# Side-chain swaps in a minibinder against a Pseudomonas Rap1a protein

A glutamate stands out from a glycine-rich stretch of helix on the target, a Rap1a immunity protein domain-containing protein from Pseudomonas. The starting design, a 65-residue minibinder, lays two helices across this surface. All structures and binding effects described here are computed, not measured.

Target sequence: MIKKLLIASLLLSATQQANAFLSTESVLDWDEKGGSQASMARLYLGGIAEGFWISSMAGKDRKRATICFPESQDLQTEELRLMAMLSLKKALNKLDTDELKEQKRLLLENPVSMSLQLVWQEEFPCS

Starting binder: HKYSKEEKEEMKEEMLEQFLAAVALAMKYNGGDDEENEKIKAILKARKDKFMKYMDELLEEDDEQ

Backbone model:
């Protein structure tokens, strides 16, 4: 009870910091266009990827991880970003049919953090 | 186009803040209590130099354009 109230309070504080979400589509578009927008998109995606990697390590120690990367290695931010970009593009490619058009649209329109979580939970499941 | 040393440092500070905000967002999607969050923050601080190298590389790539 009290811990849930404290966690809710902390989450409310953090949502102010995340008001400028980038969608999956925006990250892909900005990365493709180059320049300052690409740098910002790559930085943002790199941060998202770092967050999942770090929390996967911390959660794995406590057996609460939802994303289990293969063998713990000291992956650089750039490597994690490239992995994230590849995973997102592969998932979008699988959804590139008329039957899955709405699922692809949702993945593109969702915040990239949410889309990556879904994709990486599937790609790197914990047994 | 080339950026001055001052402009590069200001961009690095803003990009670091955005990077850290994105990290925090991803950590919250994984959930956790206060104890786990502090462990995660300590790991992030230890990785700060790698973040700065990544941002330096991004800024150098941008300068070449």
């Amino acid at each position: 009870m009290i811990k849930k109230l404290l966690i809710a309070s902390l989450l409310l504080s953090a949502t102010q910091q995340a008001n400028a979400f980038l969608s999956t589509e925006s990250v892909l578009d900005w990365d493709e266009k180059g320049g300052s927008q690409a740098s910002m998109a790559r930085l943002y995606l790199g941060g998202i990827a770092e967050g999942f990697w770090i929390s996967s390590m911390a959660g794995k120690d406590r057996k609460r991880a939802t994303i289990c990367f293969p063998e713990s290695q000291d992956l650089q931010t750039e490597e994690l970003r490239l992995m994230a970009m590849l995973s997102l593009k592969k998932a979008l490619n699988k959804l590139d049919t008329d039957e899955l058009k709405e699922q692809k649209r949702l993945l593109l329109e969702n915040p990239v953090s949410m889309s990556l979580q879904l994709v990486w939970q599937e790609e790197f499941p914990c047994s | 186009h080339k950026y001055s040393k001052e402009e590069k440092e200001e961009m690095k500070e803003e990009m670091l803040e955005q990077f850290l905000a994105a990290v925090a967002l991803a950590m919250k999607y994984n959930g956790g209590d206060d104890e786990e969050n502090e462990k995660i923050k300590a790991i992030l601080k230890a990785r700060k130099d790698k973040f700065m190298k990544y941002m330096d590389e991004l800024l150098e790539e941008d300068d070449e354009q």

Each step applies swaps to the binder and compares the variant with the running best, initially the starting design.

## 1. A21V + K50L

Binder Ala21 has no lasting contact, while Lys50 forms a salt bridge with target Asp74 and rests against Gln76. The A21V + K50L variant is predicted to be a far weaker binder than the running best. It cannot be placed reliably on the target. Leucine cannot pair with aspartate, a plausible cost, although Val21 may also contribute.

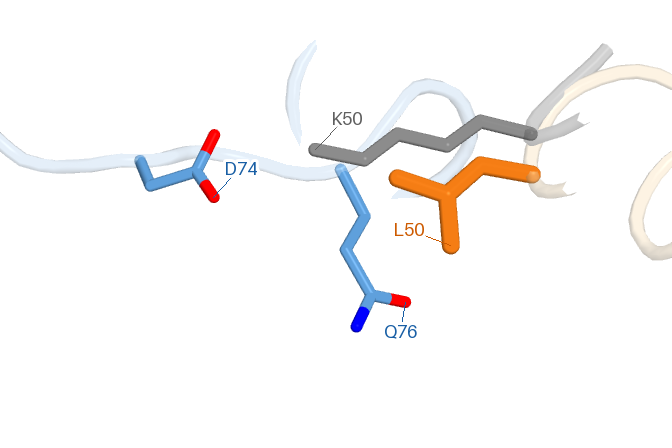
K50L beside target Asp74 and Gln76, with the old side chain gray, the new one orange and target residues blue. In every panel, a dashed line is a polar contact in that particular model; the text follows the consensus of the predictions, so the two can differ.

## 2. A22F + I40L

Binder Ala22 lies against target Tyr44 and Gly47; Ile40 makes no persistent contact. In the model, it seems that this variant binds much less strongly than the running best. No credible binding mode emerges. A glycine lets a neighboring helix approach closely, so a phenyl ring at 22 may not fit.

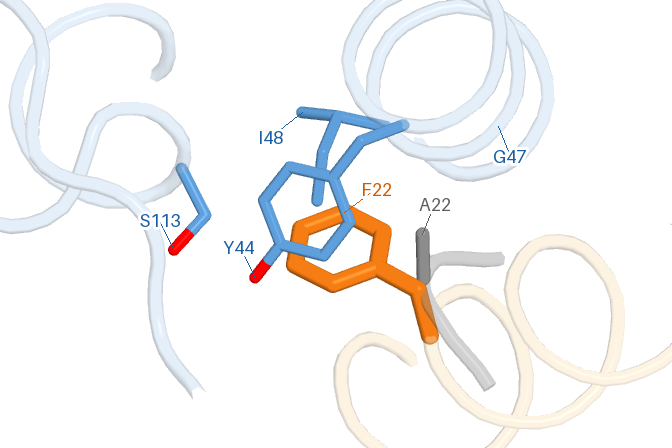
A22F, overlaid on the earlier pose, with target Tyr44, Gly47, Ile48 and Ser113.

## 3. F19A + A22Q

Binder Phe19 covers target Leu43, Gly46, Gly47, Glu50 and Thr77, and Ala22 meets Tyr44 and Gly47. The binder with F19A + A22Q is expected to bind less avidly than the running best. The binder repositions, with Ala19 retaining only target Gly47 and Gln22 grazing Ile48. Lost ring coverage and crowding at 22 are both possible causes.

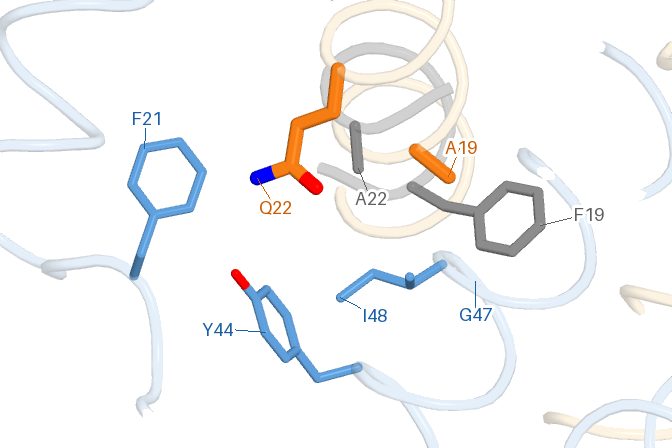
F19A + A22Q, with the old binder overlaid on the new pose, near target Phe21, Tyr44, Gly47 and Ile48.

## 4. D33W + Y54N

Binder Asp33 only brushes target Arg64. Binder Tyr54 hydrogen-bonds to the backbone of target Arg42 and contacts Thr77 and Glu78. As a result of these swaps, predicted affinity decreases sharply. The complex is too uncertain to interpret. Asparagine probably leaves the ring's space unfilled, though the bulky loop tryptophan could also interfere.

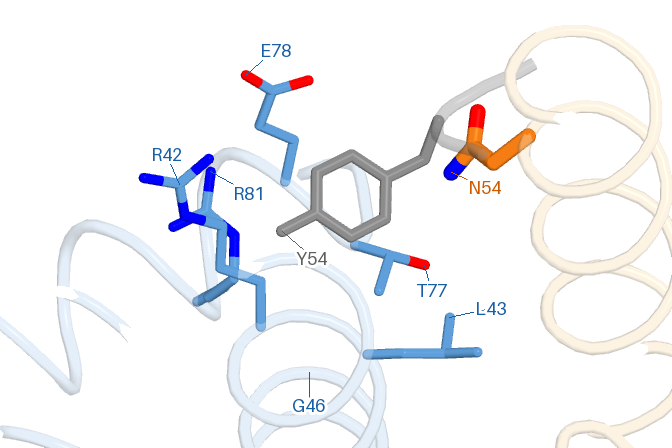
Y54N among target Arg42, Leu43, Gly46, Thr77, Glu78 and Arg81.

## 5. V23Y + A26S

Binder Val23 touches target Gly47, and Ala26 nestles against Ile48, Gly51 and Phe52. The variant is computed to bind about as well as the running best and is not retained. The pose changes: Tyr23 finds no stable partner, and Ser26 skims target Ser55 and Ala58. New backbone hydrogen bonds from binder Tyr29 to target Arg64 and binder Lys50 to target Thr77 may compensate.

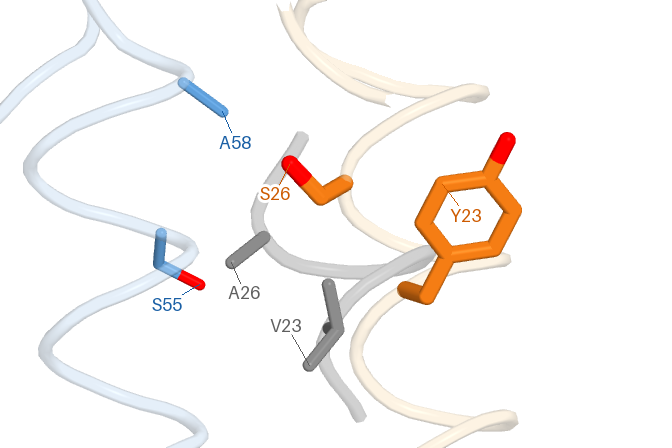
V23Y + A26S, with the old binder overlaid on the new pose, near target Ser55 and Ala58.

## 6. Y54H + M55L

Binder Tyr54 spans target Arg42, Thr77 and Glu78, while Met55 leans on Leu43. This variant appears, by prediction, to bind far less strongly than the running best. Its placement is unresolved. Histidine's smaller, more polar ring may replace tyrosine poorly, or branched leucine may fit worse than flexible methionine.

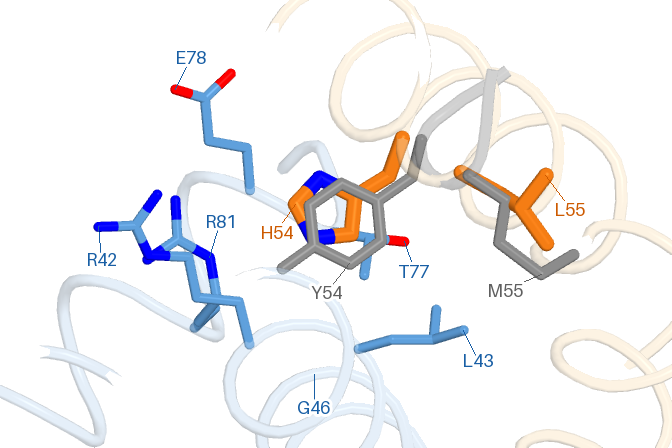
Y54H + M55L near target Arg42, Leu43, Gly46, Thr77, Glu78 and Arg81.

## 7. E36D + Y54F

Binder Glu36 lightly contacts target Ala58 and Arg62, and the Tyr54 hydroxyl reaches the target's Arg42 backbone. The binder with E36D + Y54F should, in the model, bind about as avidly as the running best, which stays unchanged. Asp36 still grazes target Arg62, and Phe54 sits among Arg42, Leu43, Thr77, Glu78 and Arg81. The ring therefore seems to matter more than its hydroxyl.

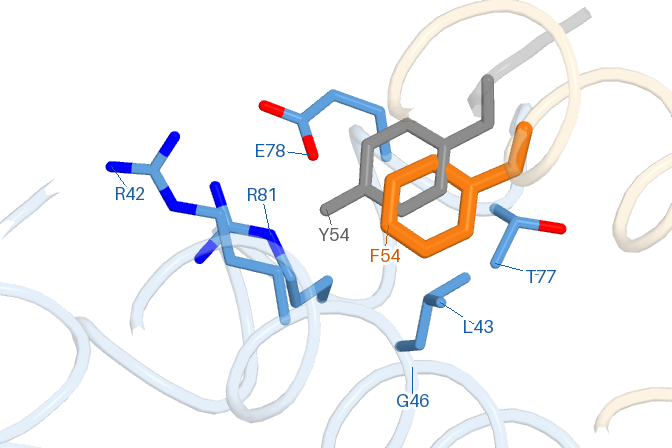
Y54F among target Arg42, Leu43, Gly46, Thr77, Glu78 and Arg81.

## 8. K28N + R47W

Binder Lys28 has no regular partner. Binder Arg47 forms a salt bridge with target Glu50, lies against Trp53 and hydrogen-bonds to the Leu75 backbone. With these swaps, computed affinity falls steeply. No dependable complex results, plausibly because tryptophan lacks arginine's charge and flexible reach.

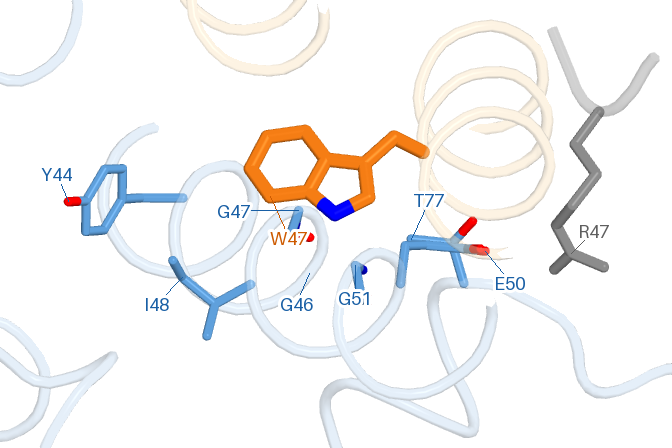
R47W, overlaid on the earlier pose, with target residues including Tyr44, Gly47, Glu50 and Thr77.

## 9. A26N + R47K

Binder Ala26 faces target Ile48, Gly51 and Phe52, and Arg47 links Glu50, Trp53 and Leu75. The A26N + R47K variant is a much weaker predicted binder than the running best. Its orientation remains uncertain. Lysine keeps the charge but lacks arginine's flat, multi-donor tip, and asparagine may crowd position 26; either could be responsible.

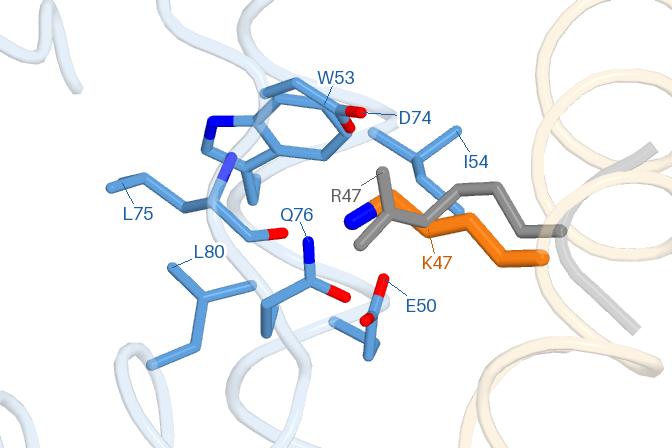
R47K, overlaid on the earlier pose, with target residues including Glu50, Trp53, Asp74 and Leu75.

## 10. R47Q + E61I

Binder Arg47 pairs with target Glu50, and binder Glu61 with target Arg42. The prediction suggests that this variant probably binds less strongly than the running best. Gln47 hydrogen-bonds to target Glu50 and touches Trp53 and Ile54, but Ile61 disengages. Other contacts come and go, and the loss of both salt bridges may tip the balance.

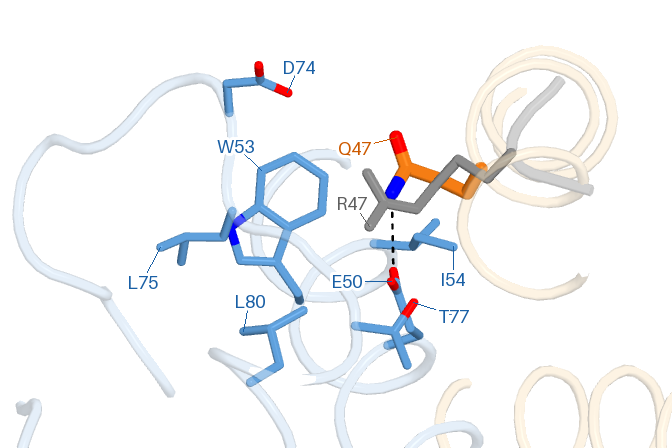
R47Q near target residues including Glu50, Trp53, Ile54 and Leu75.

## 11. L25Q + L58D

Binder Leu25 contacts target Phe21, and Leu58 rests on Arg42 and Leu43. The binder with L25Q + L58D is expected to bind far less avidly than the running best. It adopts no well-defined position. Both swaps put polar groups against nonpolar surface, a likely penalty even with target Arg42 near the aspartate.

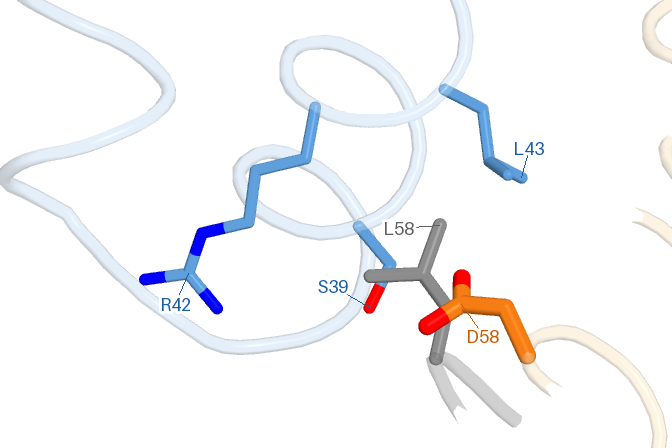
L58D beside target Ser39, Arg42 and Leu43.

## 12. K28R + Y54L

Binder Lys28 lacks a consistent contact, whereas Tyr54 engages target Arg42, Thr77 and Glu78. Following these swaps, modelled affinity drops substantially. The docking is unreliable. Since K28R is conservative, leucine is the likelier cause. Together with the asparagine, histidine and phenylalanine variants, this suggests that position 54 needs a six-membered aromatic ring.

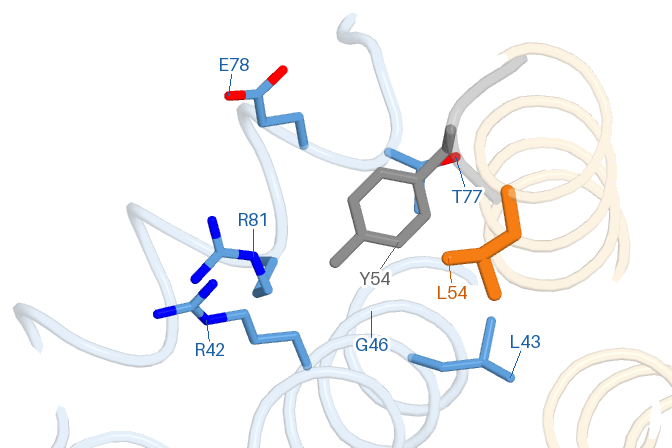
Y54L, overlaid on the earlier pose, with target Arg42, Leu43, Gly46, Thr77, Glu78 and Arg81.

## 13. Y29L + D62I

Binder Tyr29 contacts target Phe52, Ser113 and Met114, and its backbone hydrogen-bonds to Gln117. Binder Asp62 hydrogen-bonds to target Ser36. The variant is essentially no different from the running best in predicted binding and is set aside. In an altered pose, the Leu29 backbone bonds to target Arg64 and Ile62 meets Ser39 and Met40, perhaps offsetting the lost contacts.

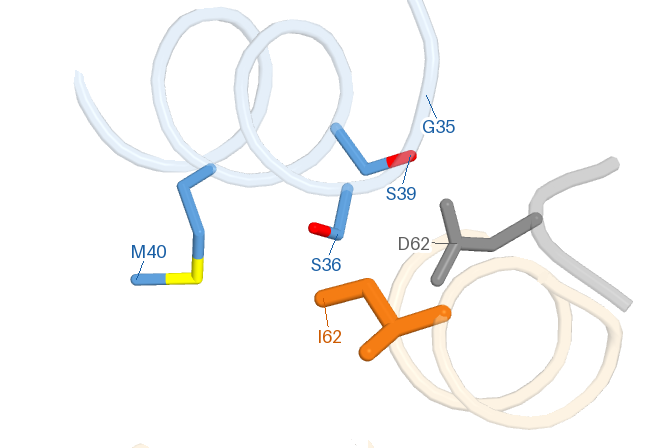
D62I near target Gly35, Ser36, Ser39 and Met40.

## 14. A26G + Y29L

Binder Ala26 abuts target Ile48, Gly51 and Phe52, and Tyr29 engages Phe52, Ser113, Met114 and Gln117. In the model, it seems that this variant binds much more strongly than the running best, and both swaps are carried forward.

Gly26 touches the target only lightly, while Leu29 keeps target Phe52, Ser113 and the Gln117 bond. Binder Val23 gains a backbone-to-backbone hydrogen bond with target Gly47, and binder Asn30 bonds to the backbones of target Phe52 and Thr66. Smaller side chains may let the helix settle closer. Y29L brings no gain alongside D62I, which hints at a role for glycine, but neither swap is tested alone.

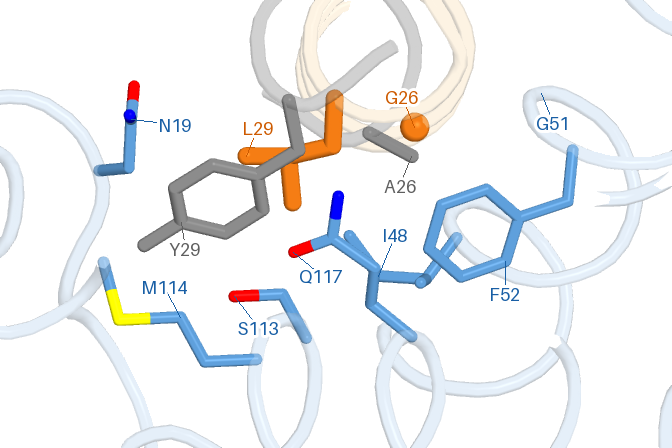
A26G + Y29L with target residues including Ile48, Gly51, Phe52, Ser113 and Gln117.

## 15. F19M + D62A

Binder Phe19 stretches from target Leu43 across Gly46 and Gly47 to Glu50 and Thr77; Asp62 bonds to Ser36. The binder with F19M + D62A is expected to bind roughly as avidly as the running best, so neither swap is kept. The binder moves, bringing Met19 against target Gly47, Glu50 and Ile54, while Ala62 brushes Ser39. Binder Ala22 and Val23 lose their hold on target Gly47, but new contacts with target Met40 and Tyr44 may make up the difference.

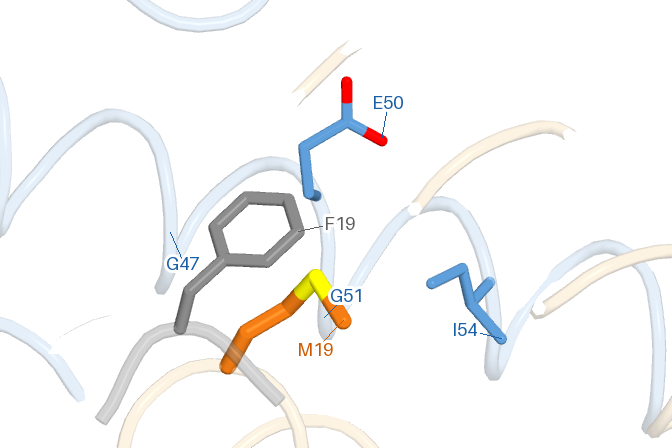
F19M, with the old binder overlaid on the new pose, near target Gly47, Glu50, Gly51 and Ile54.

## 16. F19Y + Y54F

Binder Phe19 covers target Leu43, Gly46, Gly47, Glu50 and Thr77. Binder Tyr54 now contacts target Gly46, Thr77, Glu78 and Arg81 and bonds to the Arg42 backbone. As a result of F19Y + Y54F, predicted affinity increases, and both swaps are kept.

Tyr19 preserves the ring's contacts and adds a hydrogen bond to target Glu50. Phe54 gives up the Arg42 bond and picks up Leu43. Because Y54F is neutral alongside E36D in step 7, the new hydroxyl at 19 is the likelier source of the gain, though it is not isolated.

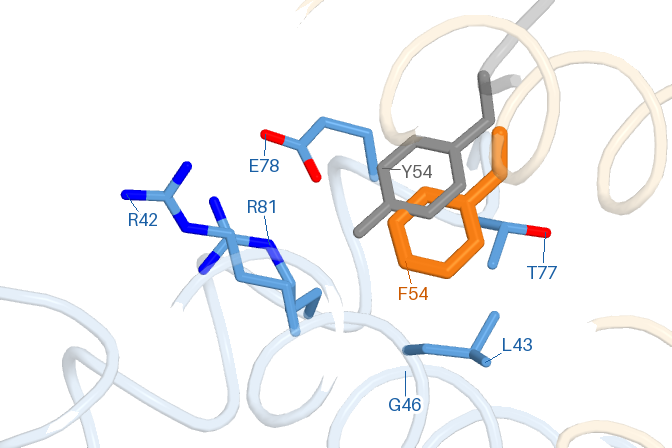
Y54F among target Arg42, Leu43, Gly46, Thr77, Glu78 and Arg81.

## The final design

The best design carries F19Y + A26G + Y29L + Y54F. It is predicted to bind far more strongly than the start, through a confidently modelled interface.

Final binder: HKYSKEEKEEMKEEMLEQYLAAVALGMKLNGGDDEENEKIKAILKARKDKFMKFMDELLEEDDEQ

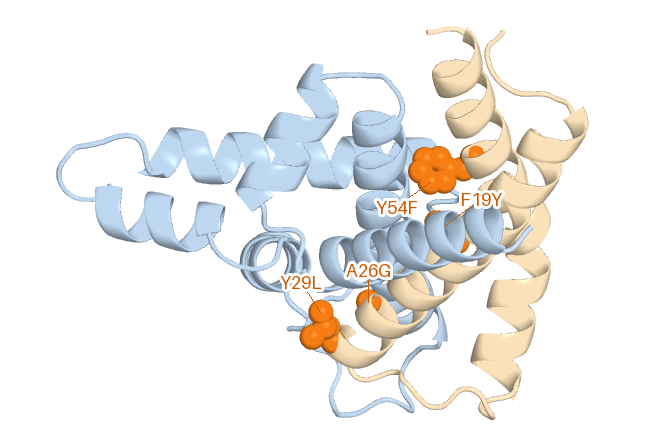
The whole final complex, with the target pale blue, the binder pale orange and side chains that differ from the start as orange spheres.

## What this target wants

Because all swaps come in pairs, single-position preferences are inferences. The predictions favor a first binder helix that lies close to the target's glycines, with alanine at 22, glycine at 26 and leucine at 29, and with Asn30 bonding to the target backbone. Position 19 needs a large side chain, preferably tyrosine, which covers target Gly46 and Gly47 and bonds to Glu50.

On the second helix, the predictions favor phenylalanine or tyrosine at 54 and nonpolar Met55 and Leu58 over target Leu43. They also favor keeping the salt bridges: binder Arg47 with target Glu50, binder Lys50 with target Asp74, and binder Glu61 with target Arg42. Binder position 62 appears tolerant. The changes to avoid are added bulk at 22, asparagine at 26, alanine at 19, polar residues at 25 and 58, replacement of Arg47, and loss of the six-membered ring at 54.